The surface this nanobody covers is made of two neighbouring parts of a transcriptional regulator from Corynebacterium matruchotii: a loop rich in proline and glycine, and the end of a helix with the turn and helix that follow it. Nobody has measured binding here; the structures and the effects described are all output from a structure prediction model.

Target sequence: MSTREWFTNLPGSPSIKWAAETSGVDRDTISRQLKHDQLSAEIVIKLCQALGKSPVDGLVKTGHIVPEDFNGAGIIGALQRATNQQIITEAGRRMENGKTI

Starting nanobody: QVQLQESGGGLVQPGGSLRLSCAASGSISSLNTLGWYRQDPGKGRELVALIISDGRTNYAGSVKGRFTISRDNAKNTVYLEMSSLKPEDTAVYYCNAYKGGIFDPGENFWGQGTQVTVSS

Here is the predicted structure of the unmutated complex.
């Protein structure tokens, strides 16, 4: 997913004006970054927080964090520590919200 | 797939009040965000109010203190209580729902819009 696609698909498909007001970064800077298919990590985090989206998800989808950054430290470790009930609860939430597990 | 239908728009005098309703065709309890947006002719759609699944709300500065977003999960309905209405609040108001997660690409659902006109 490109950064421009990610921005367009945010909740409510927000304007560059809204993004500037929310992030504190001027509109021209945001426009130039999007023109180059980029957004700084600071902007991504602030937009996610304002919209109730995970900043980690935003950083992954905009290319600031790659899936390999989670190896052994986060996701696998969390799964190894999770109880059966926690796993069942999360699987159920994903099936309700998504088309894949 | 969520279908949204707005109602409650109309003509009102400055200083008046309106309540917009947005009925959803499915459960709203699992949706990440629900919101109201508005659009003037020939302009882009702008955020009015947002309610997040954890209960946090966010308002455009121009409506803060005058508008209140709320939801009723049992009725699958989102509300916008508008008070102290001004002529500049005149717009088509759209209900929005967003469904997504860390492993999902995310999806916006929109209603058809309801006209709010504030004039004497």
């Amino acid at each position: 997913m490109s950064t421009r696609e990610w921005f367009t698909n945010l909740p409510g498909s927000p304007s560059i004006k809204w993004a500037a007001e929310t992030s504190g970064v001027d509109r021209d800077t945001i426009s130039r970054q999007l023109k180059h298919d980029q957004l700084s990590a600071e902007i991504v985090i602030k937009l996610c927080q304002a919209l109730g989206k995970s900043p980690v998800d935003g950083l992954v989808k905009t290319g600031h964090i790659v899936p390999e950054d989670f190896n052994g430290a986060g996701i696998i470790g969390a799964l190894q520590r999770a109880t059966n009930q926690q796993i069942i609860t999360e699987a159920g939430r994903r099936m309700e919200n998504g088309k894949t597990i | 797939q969520v279908q949204l239908q707005e109602s409650g728009g109309g003509l009102v005098q400055p200083g008046g009040s309106l309540r917009l309703s947005c009925a959803a065709s499915g459960s709203i309890s699992s949706l990440n965000t629900l919101g109201w947006y508005r659009q003037d002719p020939g302009k882009g759609r702008e955020l009015v109010a947002l309610i997040i699944s954890d209960g946090r709300t966010n308002y455009a500065g121009s409506v803060k203190g005058r508008f209140t977003i709320s939801r009723d999960n049992a009725k699958n309905t989102v509300y916008l209580e508008m008070s102290s209405l001004k002529p500049e609040d005149t717009a088509v108001y759209y209900c929005n729902a967003y469904k997504g997660g860390i492993f999902d690409p995310g999806e916006n659902f929109w209603g058809q819009g309801t006209q709010v006109t504030v004039s004497s």

In the starting model, the binder's Tyr98 and Asn108 (both CDR3) and its framework residues Tyr37 and Trp110 meet the target loop at Leu10, Pro11 and Gly12. Leu50 and Ile52 in CDR2 rest against the target's Leu51, Arg56 hydrogen-bonds to the backbone of Gln49, and framework Leu47 leans on Trp18. Tyr98 also hydrogen-bonds to Lys53, and the backbone of Asp104 does so to Lys61. This design is the first incumbent.

## R56E and P105L

With R56E in CDR2 and P105L in CDR3, the variant is predicted to bind far worse, so the starting design stays the incumbent. Arg56 had its side-chain hydrogen bond to the backbone of the target's Gln49, while Pro105 only grazed Met1 and Lys61. The model no longer settles on a placement for the binder. Reversing the charge at 56 may cost the Gln49 bond, but the pair cannot be separated.

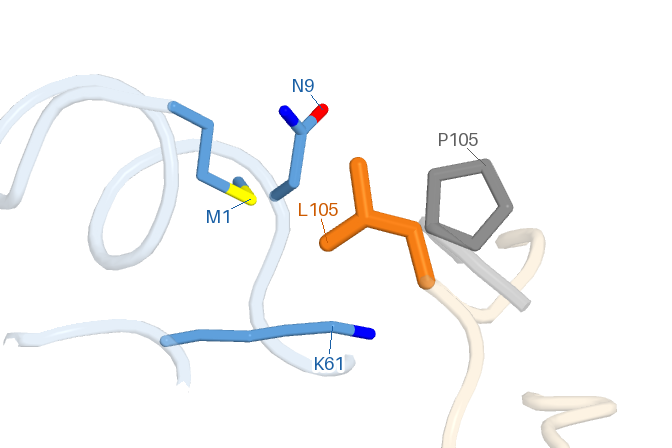
Close-up of P105L with target residues Met1, Asn9 and Lys61; the old side chain is gray, the new one orange and the target blue. Only one of the repeated predictions is pictured each time, with dashes for its possible hydrogen bonds; only those that persist from model to model count as bonds in the text.

## N58D and N96S

N58D in CDR2 and N96S in CDR3 together give a variant that underperforms the incumbent in silico by a wide margin, and neither is kept. Asn58 sat loosely near the target's Ala50, and Asn96 near Pro11 and Gly12. The new side chains have no reliable modelled position. Contacts this light do not explain so large a loss.

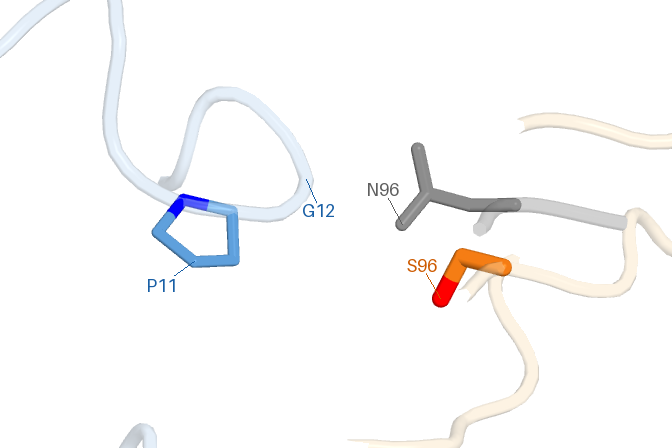
Close-up of N96S beside target residues Pro11 and Gly12.

## L50R and N96Q

For L50R in CDR2 plus N96Q in CDR3, the modelled interaction gets weaker, and the incumbent is unchanged. Leu50 was resting on the target's Leu51, one greasy side chain against another; Asn96 had only slight contact with Pro11 and Gly12. The variant's pose is too uncertain to read. A charged arginine is probably a poor partner for Leu51, though Gln96 may share the blame.

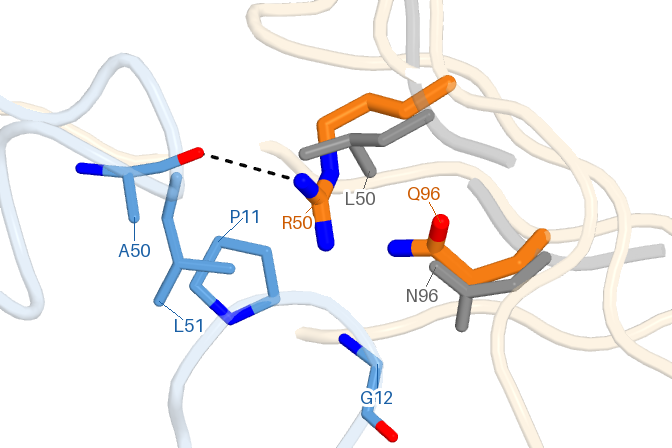
Close-up of L50R and N96Q with target residues Pro11, Gly12, Ala50 and Leu51.

## G100E

G100E, a lone replacement in CDR3, is predicted to bind better and becomes the incumbent. Gly100 had no lasting contact with the target. Glu100 forms salt bridges with Lys53 and Lys61, which likely outweigh its closeness to the like-charged Asp57. The binder also shifts: Asn58 now hydrogen-bonds to the backbone of Ala50 and Pro105 reaches Met1 and Glu5, while Asp104 loses its backbone bond to Lys61.

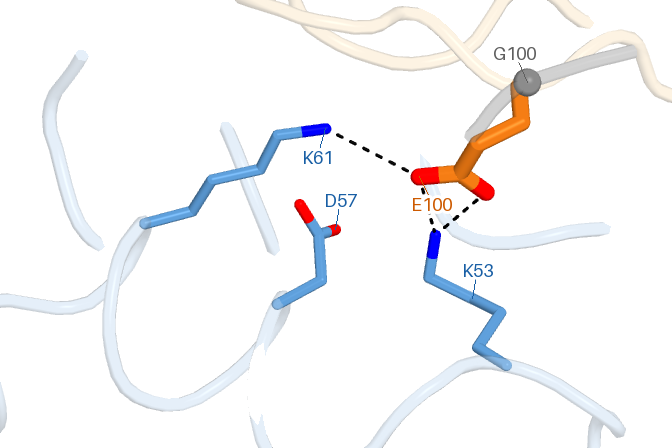
Close-up of G100E with target residues Lys53, Asp57 and Lys61.

## G101S and I102L

The CDR3 pair G101S and I102L leaves predicted binding about level, so the incumbent is retained. Gly101's backbone hydrogen bond to the target's Lys61 gives way to a light touch from Ser101, and residue 102 moves from the edge of Asp57 and Lys61 to that of Leu79. Glu100 loses its salt bridge with Lys61 and Pro105 its contact with Glu5, but Arg56 regains its bond to the backbone of Gln49. These gains and losses may roughly cancel.

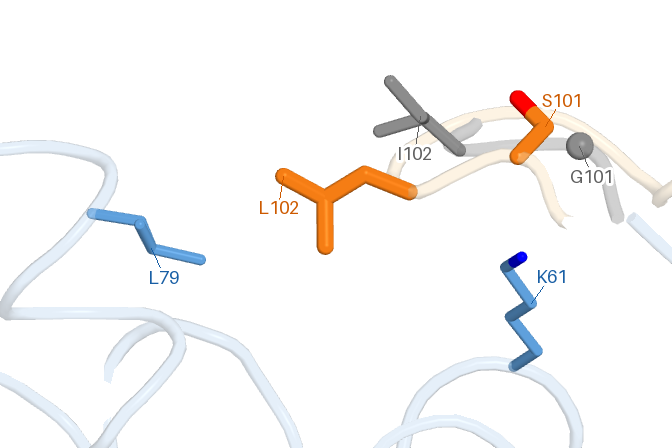
Close-up of G101S and I102L with target residues Lys61 and Leu79.

## Y98F and N108M

Y98F and N108M, both in CDR3, make a variant that is predicted to bind much more weakly; the incumbent holds. Tyr98 lay against the target's Leu10 and Pro11 and hydrogen-bonded to Lys53. Asn108 bonded to the backbone of Leu10 and Gly12 and rested on Pro11. No dependable pose remains. Phenylalanine keeps the ring without the hydroxyl, and methionine lacks the amide, so lost polar contacts are a likely cause, with the shares unknown.

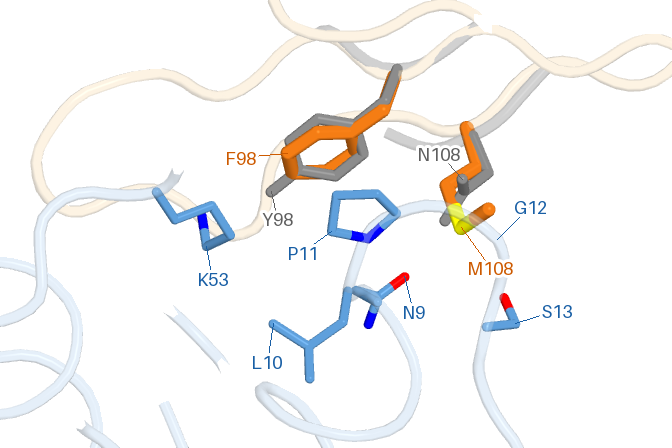
Close-up of Y98F and N108M, the variant laid onto the earlier design's pose, with target residues Asn9, Leu10, Pro11, Gly12, Ser13 and Lys53.

## E100R and G101S

Combining E100R with G101S in CDR3 produces a variant that falls far behind the incumbent in silico, and it is dropped. Glu100 held salt bridges to the target's Lys53 and Lys61, and Gly101 a backbone hydrogen bond to Lys61. The model cannot place the variant with confidence. Arginine would set positive charge against two lysines, a plausible cause. G101S was roughly neutral alongside I102L, which hints at position 100 without proving it.

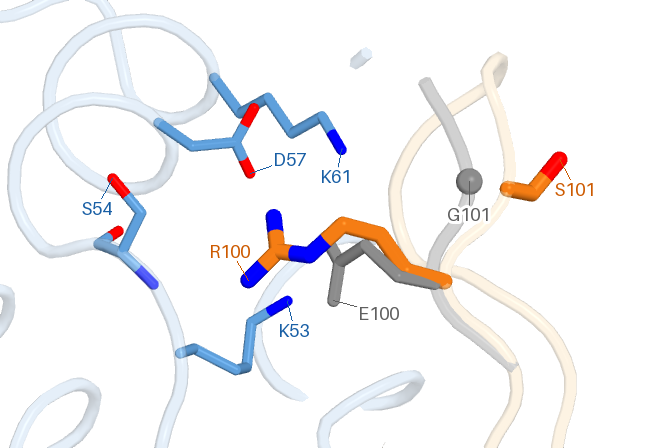
Close-up of E100R and G101S, the variant laid onto the earlier design's pose, with target residues Lys53, Ser54, Asp57 and Lys61.

## G106A

G106A, a single replacement in CDR3, is predicted to bind far worse, and the incumbent keeps its glycine. Gly106 only skims the target's Asn9, and the variant has no trustworthy pose. The contacts do not explain the size of this drop; perhaps even a methyl group is too bulky here.

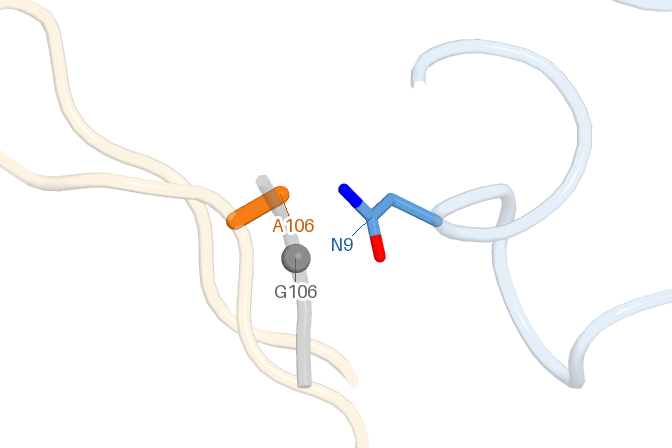
Close-up of G106A with target residue Asn9.

## P105K and N108K

With lysine at two CDR3 positions, P105K and N108K, the modelled interaction gets far weaker and the incumbent stands. Pro105 was nestled against the target's Met1, Glu5 and Asn9; Asn108 hydrogen-bonded to the backbone of Leu10 and Gly12 and touched Pro11. The variant's placement is unreliable. A long charged chain may be a poor substitute for compact Asn108, but the two lysines are not tested apart.

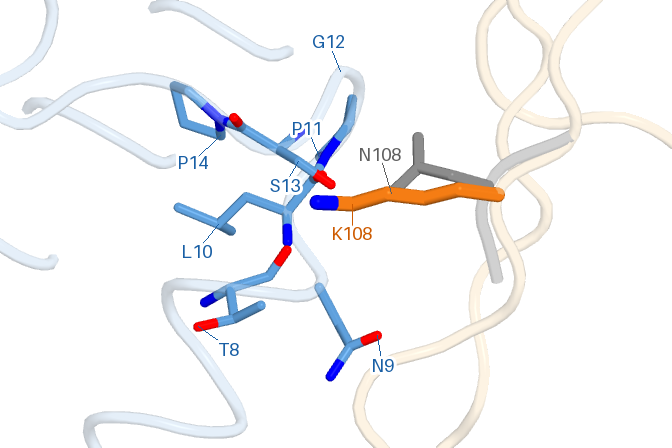
Close-up of N108K, the variant laid onto the earlier design's pose, with target residues Thr8, Asn9, Leu10, Pro11, Gly12, Ser13 and Pro14.

## N58I and P105H

N58I in CDR2 with P105H in CDR3 is predicted to bind far better, and the variant becomes the incumbent. Ile58 gives up the hydrogen bond to the backbone of the target's Ala50 for light contact with Gln49 through Gly52. His105 keeps Met1 and Asn9 but not Glu5. Elsewhere, Tyr37 bonds to the backbone of Gly12 and Asp104's backbone to Lys61, while Ile52 leaves Leu51. A greasy side chain may suit the area around Leu51, but credit cannot be divided.

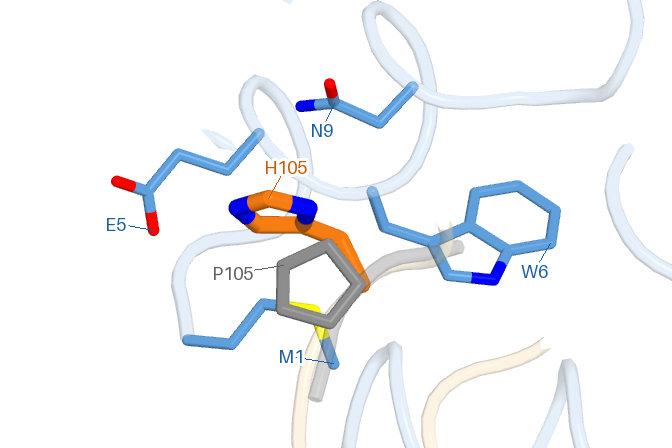
Close-up of P105H with target residues Met1, Glu5, Trp6 and Asn9.

## T33I and I102K

T33I in CDR1 and I102K in CDR3 together outperform the incumbent in silico, and both carry forward. Thr33 was at the fringe of the target's Leu51, whereas Ile33 sits against Pro11, a match of nonpolar surfaces that may help. Residue 102 has only faint contact with Lys61 before and after, so its role is unclear. His105 also regains Glu5.

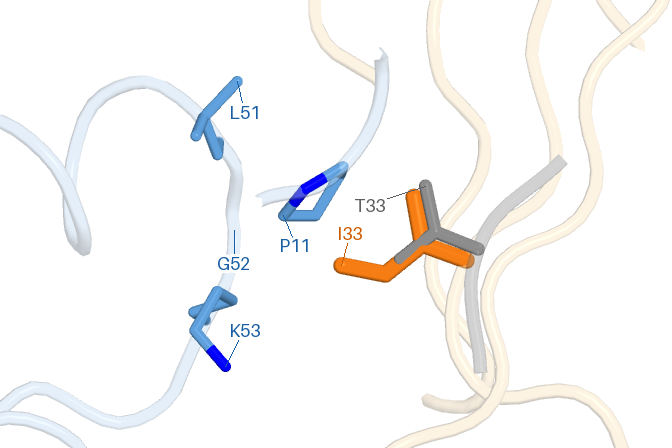
Close-up of T33I with target residues Pro11, Leu51, Gly52 and Lys53.

## G106A in the new background

G106A, now made on the improved CDR3, is again predicted to bind far worse, and the incumbent is kept. As before, Gly106 merely brushes the target's Asn9, and the variant yields no secure pose. The contacts still offer no direct explanation, but the loss does not depend on the earlier background.

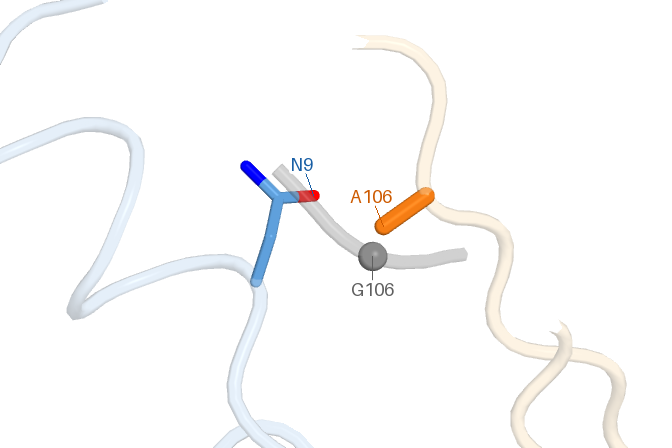
Close-up of G106A, the variant laid onto the earlier design's pose, with target residue Asn9.

## I58V and Y98G

I58V in CDR2 and Y98G in CDR3 give a variant with far weaker predicted binding, so neither is adopted. Ile58 now rests on the target's Leu51, and Tyr98 covers Leu10 and Pro11 while hydrogen-bonding to Lys53. The model finds no convincing placement afterwards. Glycine removes the whole Tyr98 side chain and its contacts, a likely major cost, although I58V is not ruled out.

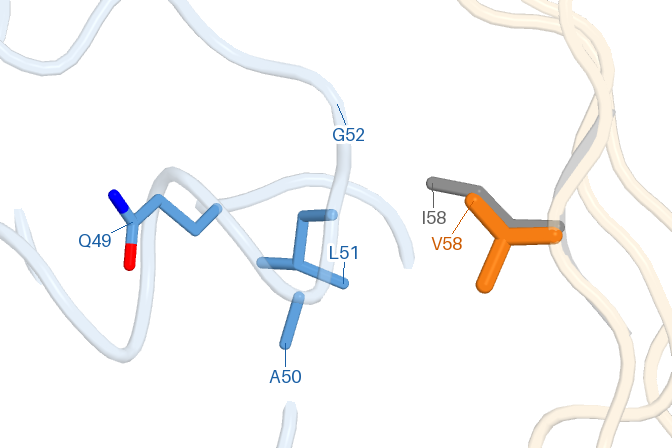
Close-up of I58V, the variant laid onto the earlier design's pose, with target residues Gln49, Ala50, Leu51 and Gly52.

## G101R

G101R in CDR3 leaves the modelled interaction essentially unchanged, and the incumbent remains. Arg101 keeps the backbone hydrogen bond to the target's Lys61 that Gly101 made, and Tyr98 gains contact with Lys53. Keeping that backbone bond probably explains why the large new side chain does little harm.

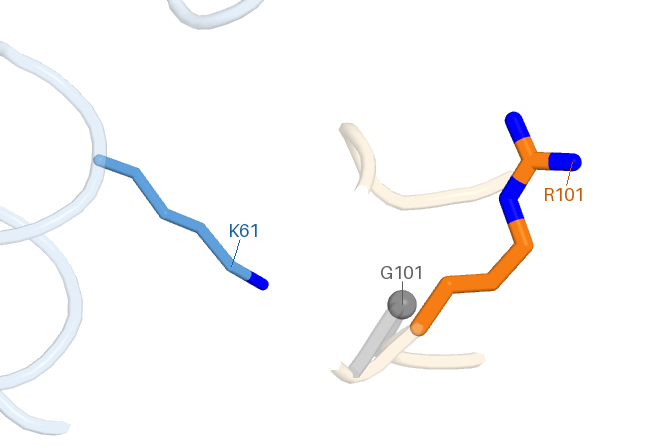
Close-up of G101R with target residue Lys61.

## R56L and E100Y

Pairing R56L in CDR2 with E100Y in CDR3 gives a variant predicted to bind far more weakly; the incumbent is untouched. Arg56 has by now only marginal contact with the target's Gly52, but Glu100 holds salt bridges to Lys53 and Lys61. No firm pose emerges. Tyrosine carries no negative charge to pair with the lysines, a plausible reason, though R56L may contribute.

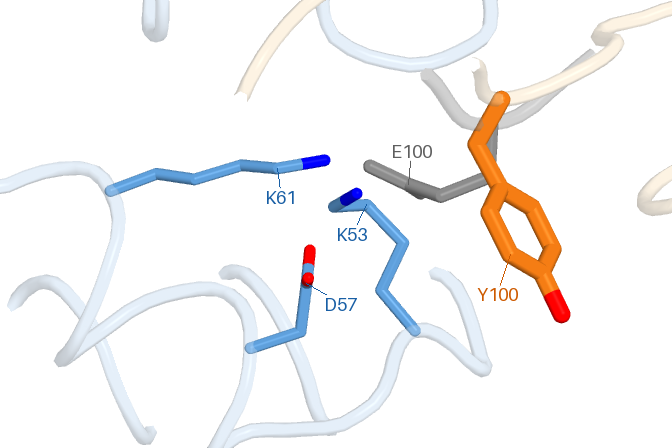
Close-up of E100Y, the variant laid onto the earlier design's pose, with target residues Lys53, Asp57 and Lys61.

## I33V

I33V, a lone CDR1 replacement, is predicted to bind worse, and isoleucine stays in the incumbent. Val33 still lies against the target's Pro11, and Tyr98 gains contact with Lys53, but Tyr37 loses its hydrogen bond to the backbone of Gly12. The smaller valine may fill the space less well.

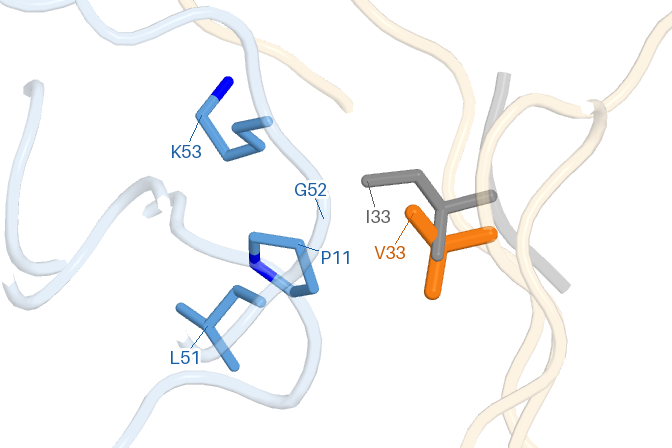
Close-up of I33V with target residues Pro11, Leu51, Gly52 and Lys53.

## G106P

G106P in CDR3 is predicted to bind far worse, and the incumbent is not replaced. Here the pose can be read: Pro106 makes slight contact with the target's Met1 and Asn9, but Gly101 and Asp104 lose their backbone hydrogen bonds to Lys61, and His105 loses Glu5. The bulkier residue may disturb its neighbours in the loop.

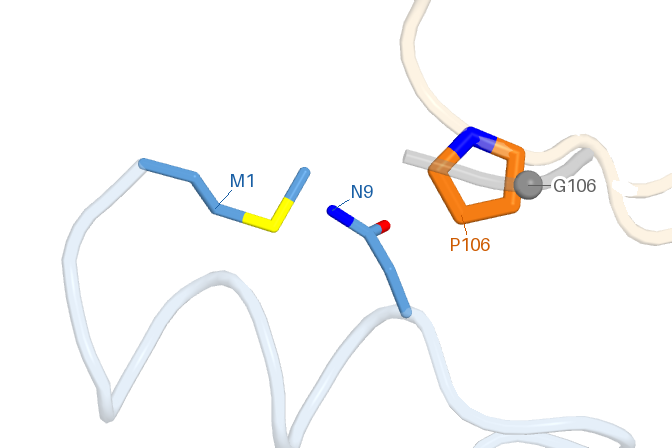
Close-up of G106P, the old binder laid onto the new pose, with target residues Met1 and Asn9.

## The final design

The last incumbent is the best design overall. It carries T33I, N58I, G100E, I102K and P105H, and is predicted to bind far better than the start.

Final nanobody: QVQLQESGGGLVQPGGSLRLSCAASGSISSLNILGWYRQDPGKGRELVALIISDGRTIYAGSVKGRFTISRDNAKNTVYLEMSSLKPEDTAVYYCNAYKEGKFDHGENFWGQGTQVTVSS

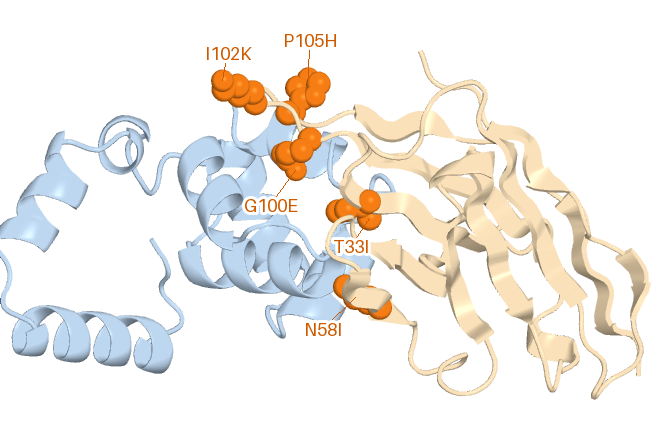
The whole final complex, target pale blue and binder pale orange, with side chains that differ from the start shown as orange spheres.

## What this target wants from a binder

The predictions favor a negative side chain at binder position 100, facing the target's Lys53 and Lys61. G100E improves the design alone, and the variants with arginine or tyrosine there fall far behind, though each carries a second replacement.

Against the target's Pro11, they favor isoleucine at 33, with valine weaker when tested alone. Near Leu51, they favor nonpolar residues at 50 and 58, a softer lesson because those replacements always came in pairs. The same doubt covers His105, which arrived with Ile58.

Tyr98 and Asn108 join nonpolar contact to hydrogen bonding along the Leu10 to Gly12 loop, and every variant that changes either is far weaker. Keeping both is the safer choice, though none of those variants isolates one position. Gly106 has the clearest case for being left alone: alanine fails in two backgrounds and proline in one, each as a single replacement. Position 101 looks more tolerant, since arginine there is neutral. Above all, the predictions advise against positive charge facing the two lysines from position 100, and against any side chain at 106.